# Fitting a helical minibinder to an Aphanomyces protein

A surface that mixes greasy and charged side chains poses a double problem: a binder must cover the hydrocarbon while giving each polar group a partner or access to water. Aste57867_4894 from Aphanomyces stellatus offered such a surface to an 80-residue, three-helix minibinder.

Target sequence: MGVGTYRWMAPEVLAFRHYTIAVDVFSFGVLLSELDTHQIPYSDKQSGHGNRMSDAAIVSEVLRSGLRPTFSSSCPQWLMNLASECMAGEASQRPEPVGIVSSLSNHLALLRNEGNFPGCT

Starting binder: MDEDETEEERAARELRERVYERFFGSPEMLRALASLAMELVKIHNPGVDVREWAIRSLRRYGPEAVERLLAAIDEIEEEQ

This is the structural model for those sequences.
Amino acid sequence: MGVGTYRWMAPEVLAFRHYTIAVDVFSFGVLLSELDTHQIPYSDKQSGHGNRMSDAAIVSEVLRSGLRPTFSSSCPQWLMNLASECMAGEASQRPEPVGIVSSLSNHLALLRNEGNFPGCT
Amino acid sequence: MDEDETEEERAARELRERVYERFFGSPEMLRALASLAMELVKIHNPGVDVREWAIRSLRRYGPEAVERLLAAIDEIEEEQ
């Protein structure tokens, strides 16, 4: 009954290899796609038969072809870049959680600061 | 019936629990996620309640994760 959760798993977990905390970073990258699209990851993907991809097919494509969740066309580029880093195939290339927090905070603070840069005299 | 939890299924459940602890147990991360949710609603669905959007997006991570995120949203809005 936990079959659907494979969609959040890092490739090394799906391949039953040694894994580190970087697998949680990968799953977070998938979560970012959920926040952006409001859809279950890979629900837009189809098999060669026109049906939705099975979990097994998704696992295979994640491992073999680097399949990743779709982001919306309106997704900010900085967020797409962060998610791509989180979902890097090489675990060593993924950011650490503190780096993720810093990236989110910095980008979101820049948007907030538009109203906090007073021209007061 | 013949679908007892395999090693793969157990690993998946443990991963989800670990992601929950990592990302929703951190006050800094919850605040960052709350801020992100508020920004994404403005971009994609202006006029939609960010709390309803967050609940739908995170329900599979359990009610505690959702509750903590909603509290972070409340805190940010009180600061605005």

All structures and binding outcomes here came from computer prediction, not experiment. Each step made two replacements in the binder and was compared with the parent, the best design up to that point.

## 1. L15->Y/W53->Y

L15 in helix 1 rested on target M9, while W53 in helix 3 touched target L35 and hydrogen-bonded to H38. The pair made the binder stickier in the prediction and was carried forward. Y15 added hydrogen bonds to target S27 and the V23 backbone, and Y53 bonded to the L35 backbone. Either hydroxyl may have helped by anchoring a packed ring.

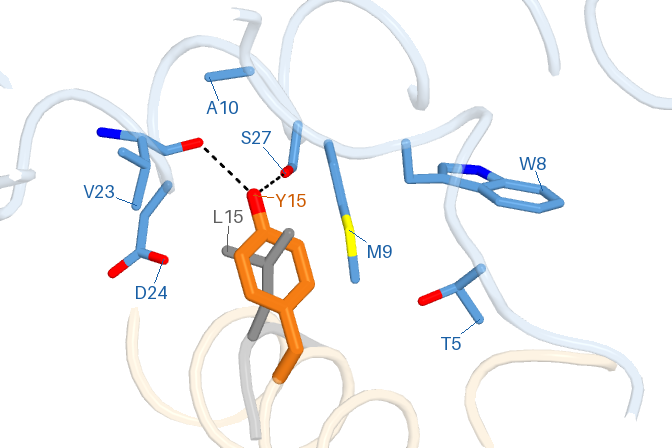
L15->Y near target M9, V23 and S27, with the old side chain gray, the new one orange and target residues blue. Only one of the repeated predictions is pictured each time, with dashes for its possible hydrogen bonds; the text follows the consensus of the predictions, so the two can differ.

## 2. E28->M/L36->F

In helix 2, E28 grazed target V101, and L36 sat among target L35, W78, L79 and L108. Predicted affinity fell far below the parent's, and the parent stayed. The variant could not be placed reliably, so crowding by the phenyl ring is only a guess.

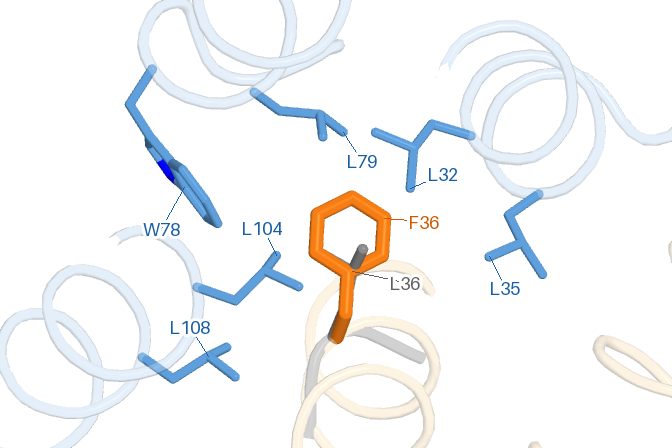
L36->F among target L35, W78, L79 and L108.

## 3. S57->G/R60->K

In helix 3, S57 touched target L35 and hydrogen-bonded to H38; R60 met target W8 and I40 and formed a salt bridge with E34. Of the two designs, the parent remained the better predicted binder. G57 made little contact, and K60 kept only target I40. Glycine may have cost both packing and helix stability.

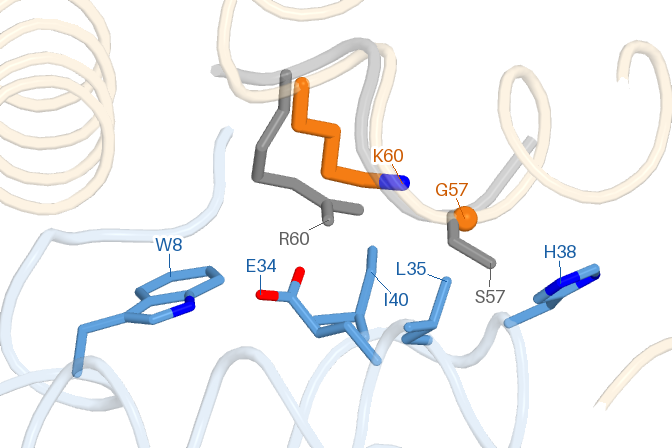
S57->G/R60->K near target W8, E34, H38 and I40.

## 4. Y20->M/S57->A

Y20 in helix 1 had no lasting target contact, and S57 lay against target L35 and H38. Binding was modelled as stronger, making this variant the parent. M20 also stayed clear, while A57 nestled against both target residues without the hydrogen bond. A helix-friendly methyl group plausibly suited this spot, though M20 could have contributed indirectly.

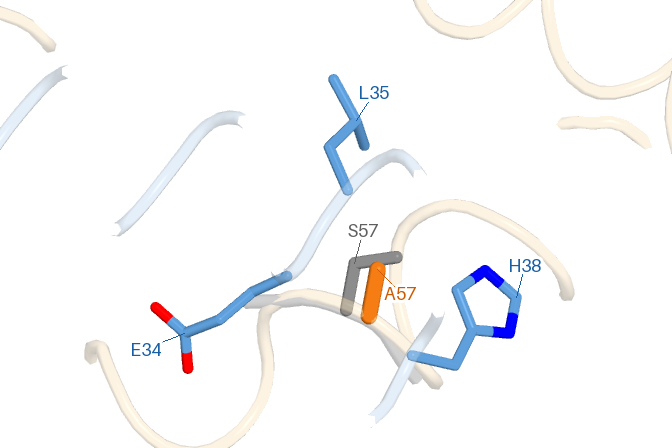
S57->A beside target L35 and H38.

## 5. H44->Y/R56->L

H44 in helix 2 hydrogen-bonded to target D36 and S72, and R56 in helix 3 to target H38. With these replacements, the predicted hold loosened greatly, so both were dropped. Y44 still bonded to those partners and reached target C75, but L56 lost contact. The missing H38 bond or the larger ring may have been responsible.

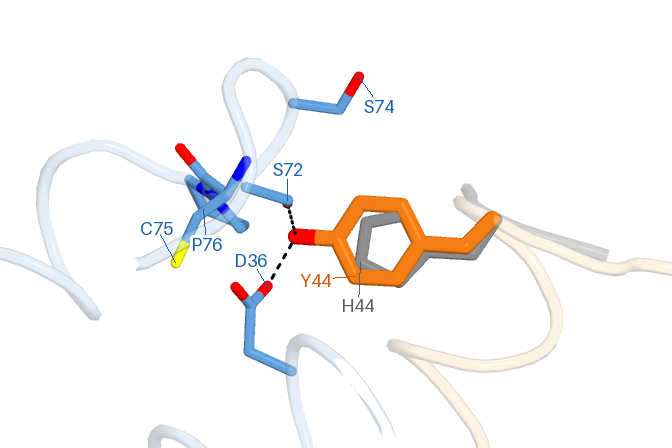
H44->Y near target D36, S72 and C75.

## 6. F23->Y/H44->Q

F23 in helix 1 lay against target D24, V25 and F28, while H44 touched target S74 alongside its hydrogen bonds. The variant came out less sticky in the model and was set aside. Q44 preserved the bonds but lost S74; Y23 bonded to the target backbone at D24 and V25. Those bonds may not have repaid the cost of stripping water from a hydroxyl.

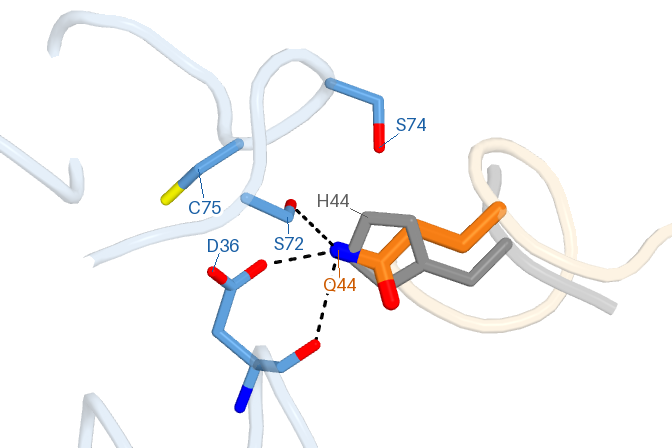
H44->Q near target D36, S72 and S74.

## 7. R22->H/R60->D

R22 in helix 1 touched target I21 and formed a salt bridge with D24; R60 now leaned only on target I40. Computed affinity was far lower, leaving the parent in place. H22 kept only I21, and D60 had no stable contact. Losing the bridge and putting an acid near target E34 were both plausible costs.

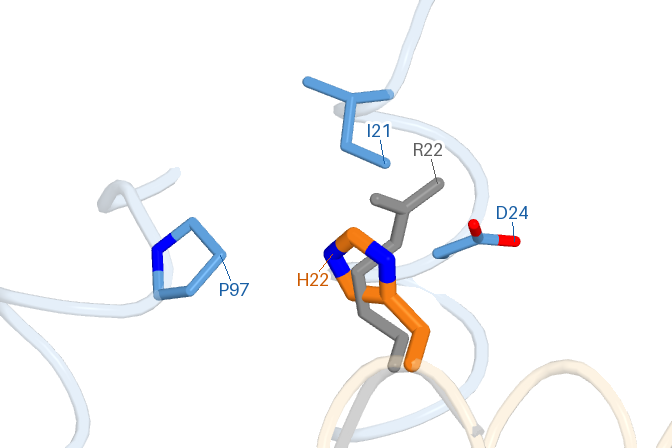
R22->H near target I21 and D24.

## 8. R22->K/L58->R

R22 spanned target I21 and D24, and L58 in helix 3 covered target L31 and L35. The prediction favored the parent, which was retained. K22 kept the salt bridge but lost I21, while R58 left the interface. A charged side chain probably made a poor cover for the leucines.

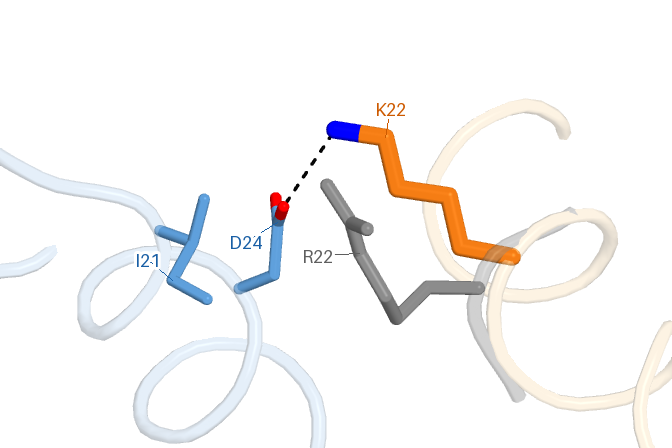
R22->K near target I21 and D24.

## 9. F23->Y/E39->M

F23 adjoined target D24, V25 and F28; E39 in helix 2 lay along target L108 and L111. Predicted binding was weaker, and neither replacement was kept. M39 extended to target P76 and W78, while Y23 bonded to the D24 backbone but lost V25. Both tyrosine variants had now fallen short, hinting that this position preferred a plain ring.

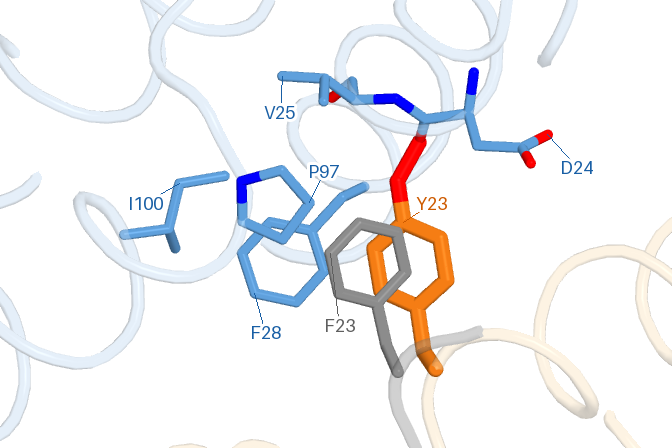
F23->Y near target D24, V25 and F28.

## 10. L40->S/L58->K

L40 in helix 2 touched target L35 and L79, and L58 touched target L31 and L35. The modelled grip slackened sharply, so the parent stood. No trustworthy arrangement emerged. Making both leucines polar likely removed much of the greasy cover around target L35.

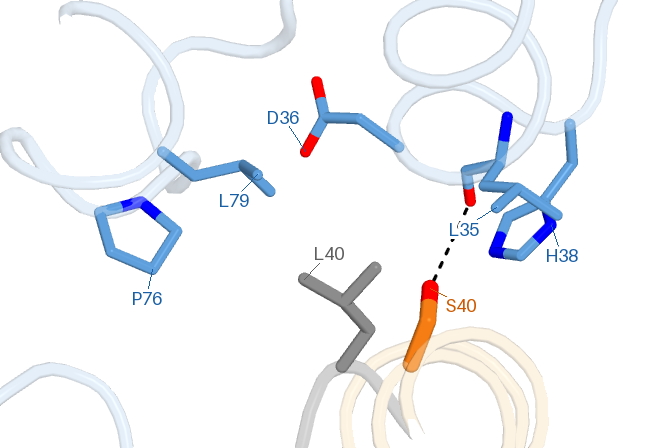
L40->S near target L35 and L79.

## 11. F23->Q/Y53->N

F23 reached target D24, V25 and F28, while Y53 touched target H38 and bonded to the L35 backbone. This pair lowered predicted stickiness and was discarded. Q23 retained only D24, and N53 only a hydrogen bond to H38. The smaller amides apparently could not supply the rings' reach and surface.

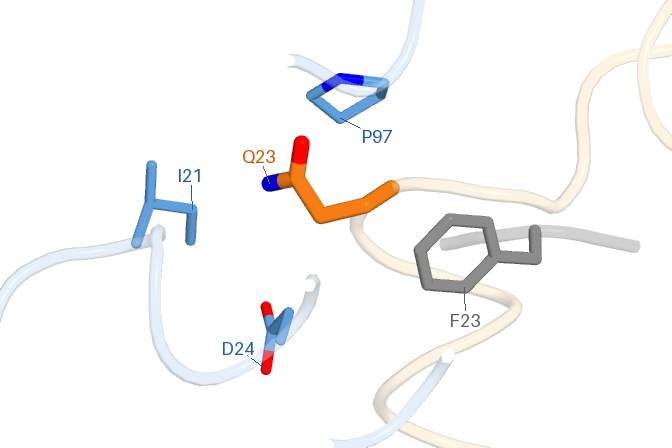
F23->Q near target I21, D24 and P97, with the old binder laid onto the new pose.

## 12. Y61->F/Q80->E

Y61 in helix 3 touched target L31 and hydrogen-bonded to W8 and E34; terminal Q80 brushed target R112. Expected affinity dropped steeply, and the parent was kept. E80 gained a salt bridge with R112, but F61 retained only L31. The missing hydroxyl was the likelier cause, since a bridge at a mobile chain end usually adds little.

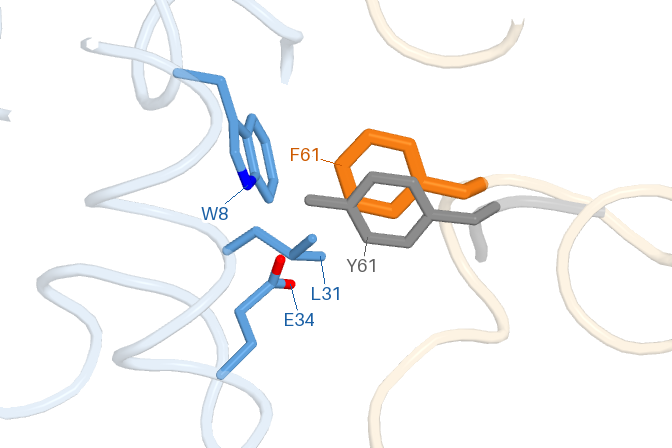
Y61->F near target W8, L31 and E34.

## 13. F24->Y/L36->E

F24 in helix 1 met target L31, and L36 occupied the hydrophobic patch around target W78 and L79. The parent was by far the better predicted binder and stayed. The variant's position was too uncertain to read contacts, but burying a carboxylate there would probably be costly.

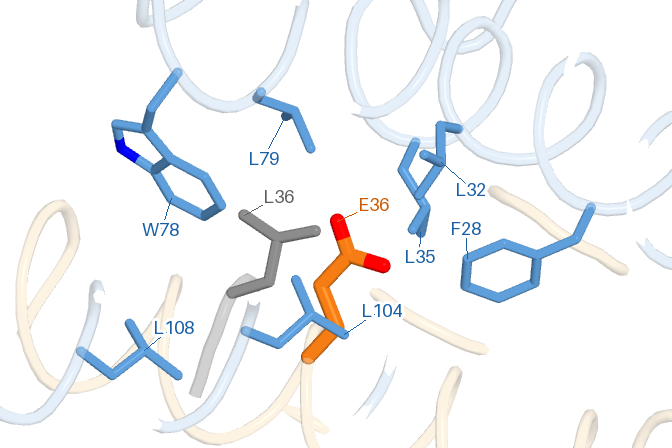
L36->E among target L35, W78, L79 and L108.

## 14. L30->E/R60->L

L30 in helix 2 had no regular target partner, and R60 touched target I40. Computed binding was weaker, so the pair was dropped. E30 remained off the interface, while L60 settled against target W8. These contacts did not explain the decline; E30 may have disturbed the binder's own fold.

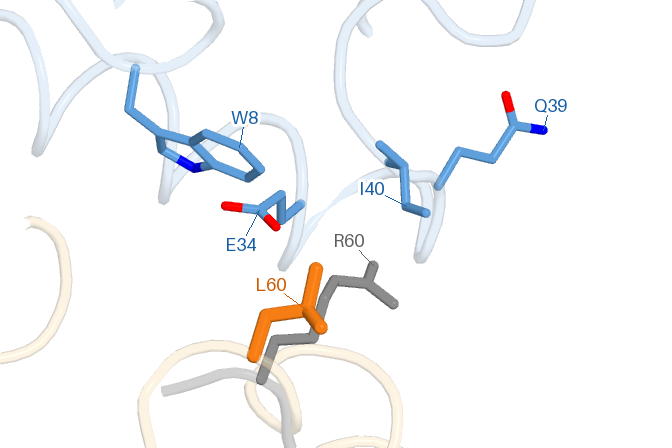
R60->L near target W8, E34 and I40.

## 15. L36->M/R56->Y

L36 contacted target L35, W78, L79 and L108, and R56 hydrogen-bonded to target H38. The predicted hold became much looser, and the parent continued. M36 gained target L32 but lost W78 and L108; Y56 touched H38 without bonding. Either a poorer fit in the patch or the lost bond could account for this.

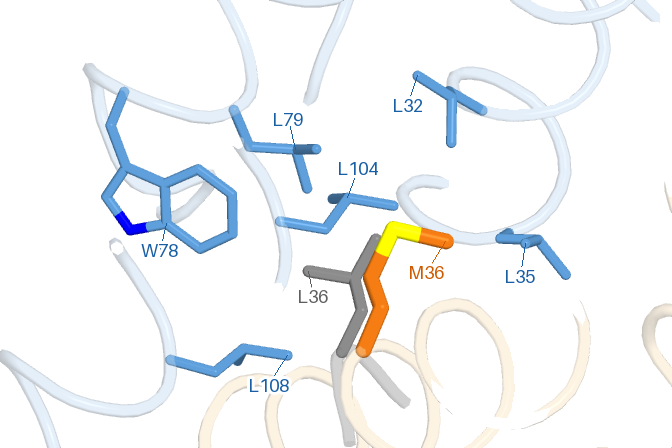
L36->M among target L32, L35, W78 and L79.

## 16. A12->G/R60->L

A12 in helix 1 rested on target T5, and R60 on target I40. The variant was modelled as stickier and became the parent. G12 only skimmed target V3, G4 and T5, while L60 met W8. Binder R16 and R59 gained hydrogen bonds to the target backbone at G4 and H38, respectively. Glycine may have made room for the target's N-terminal loop. Since L60 also appeared in step 14, its effect could not be separated from its partners'.

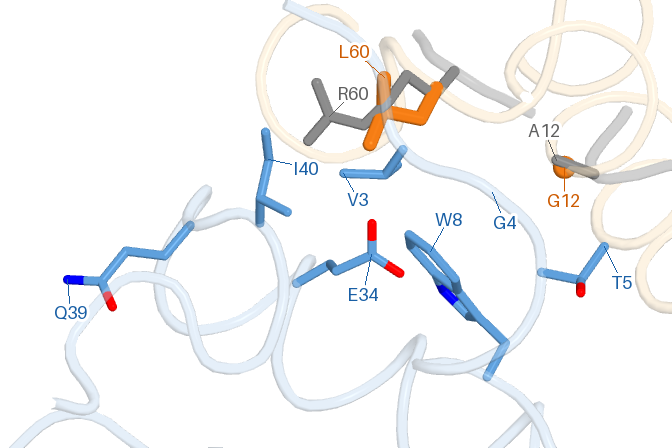
A12->G/R60->L near target G4, T5, W8 and I40.

## 17. Y15->L/L33->W

Y15 touched target T5, W8 and M9 and hydrogen-bonded to S27; L33 in helix 2 met target F28. Predicted affinity was much lower, and the parent was retained. L15 lost T5 and S27, while W33 spread onto target L31, L32 and L35. The lost anchor would fit step 1, although tryptophan's bulk may also have shifted the binder.

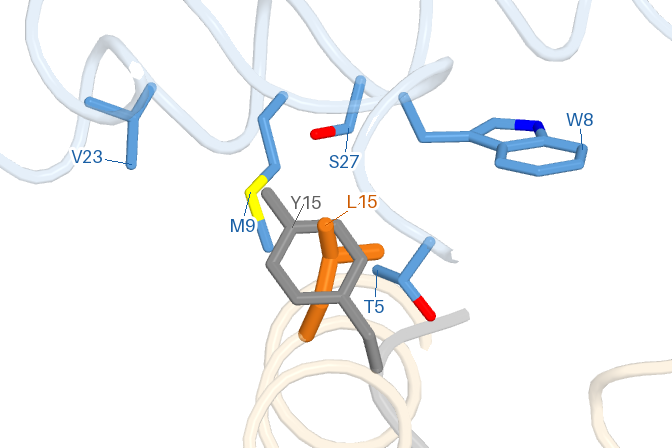
Y15->L near target T5, W8, M9 and S27.

## 18. S35->Y/Y61->R

Binder S35 in helix 2 lightly touched target L108, and Y61 bonded to target W8 and E34. The parent won the predicted comparison by a wide margin. Y35 reached target L108 and R112; R61 formed a salt bridge with E34 but lost the hydrogen bond to W8. As in step 12, that tyrosine's polar contacts seemed hard to replace.

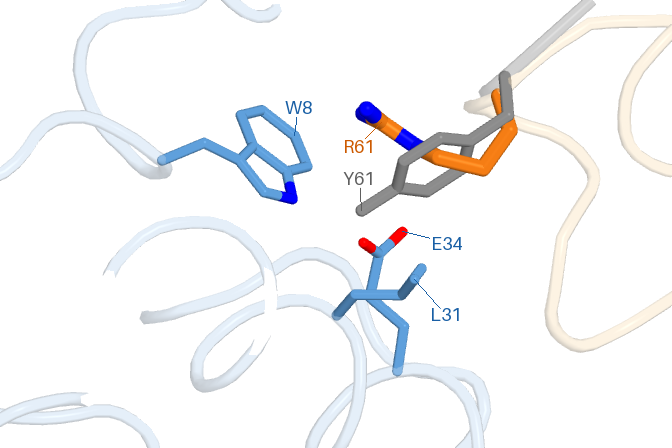
Y61->R near target W8, L31 and E34.

## The final design

The best design came from step 16. It carried A12->G/L15->Y/Y20->M/W53->Y/S57->A/R60->L and was predicted to bind far better than the start, with a confidently modelled interface.

Final binder: MDEDETEEERAGREYRERVMERFFGSPEMLRALASLAMELVKIHNPGVDVREYAIRALRLYGPEAVERLLAAIDEIEEEQ

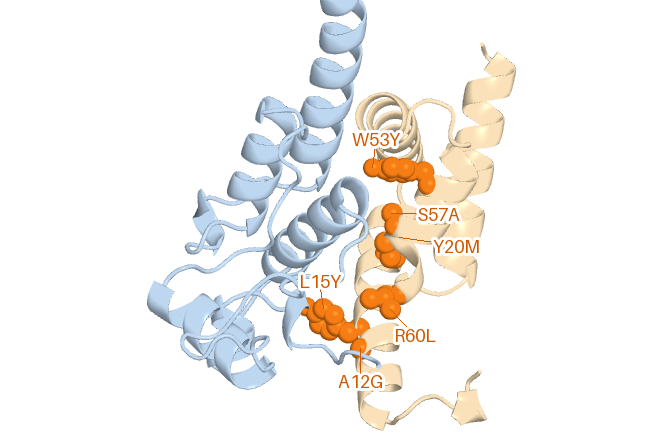
The whole final complex, with the target pale blue, the binder pale orange and side chains that differ from the start as orange spheres.

## What this target wants

Because replacements came in pairs, these preferences are inferences. The predictions favored a hydrophobic center: binder F23 and L33 against target F28, and leucines at 36, 40 and 58 over target L31, L35, W78 and L79. Around it, they favored tyrosines at 15, 53 and 61, which combined packing with hydrogen bonds, along with binder R22 at target D24, H44 at D36 and S72, and R56 at H38. The best predicted design also had glycine at 12, alanine at 57 and leucine at 60.

The predictions argued against charged or polar side chains in the center, against reshaping binder L36, even to another hydrophobic residue, and against giving up the hydroxyl of binder Y61.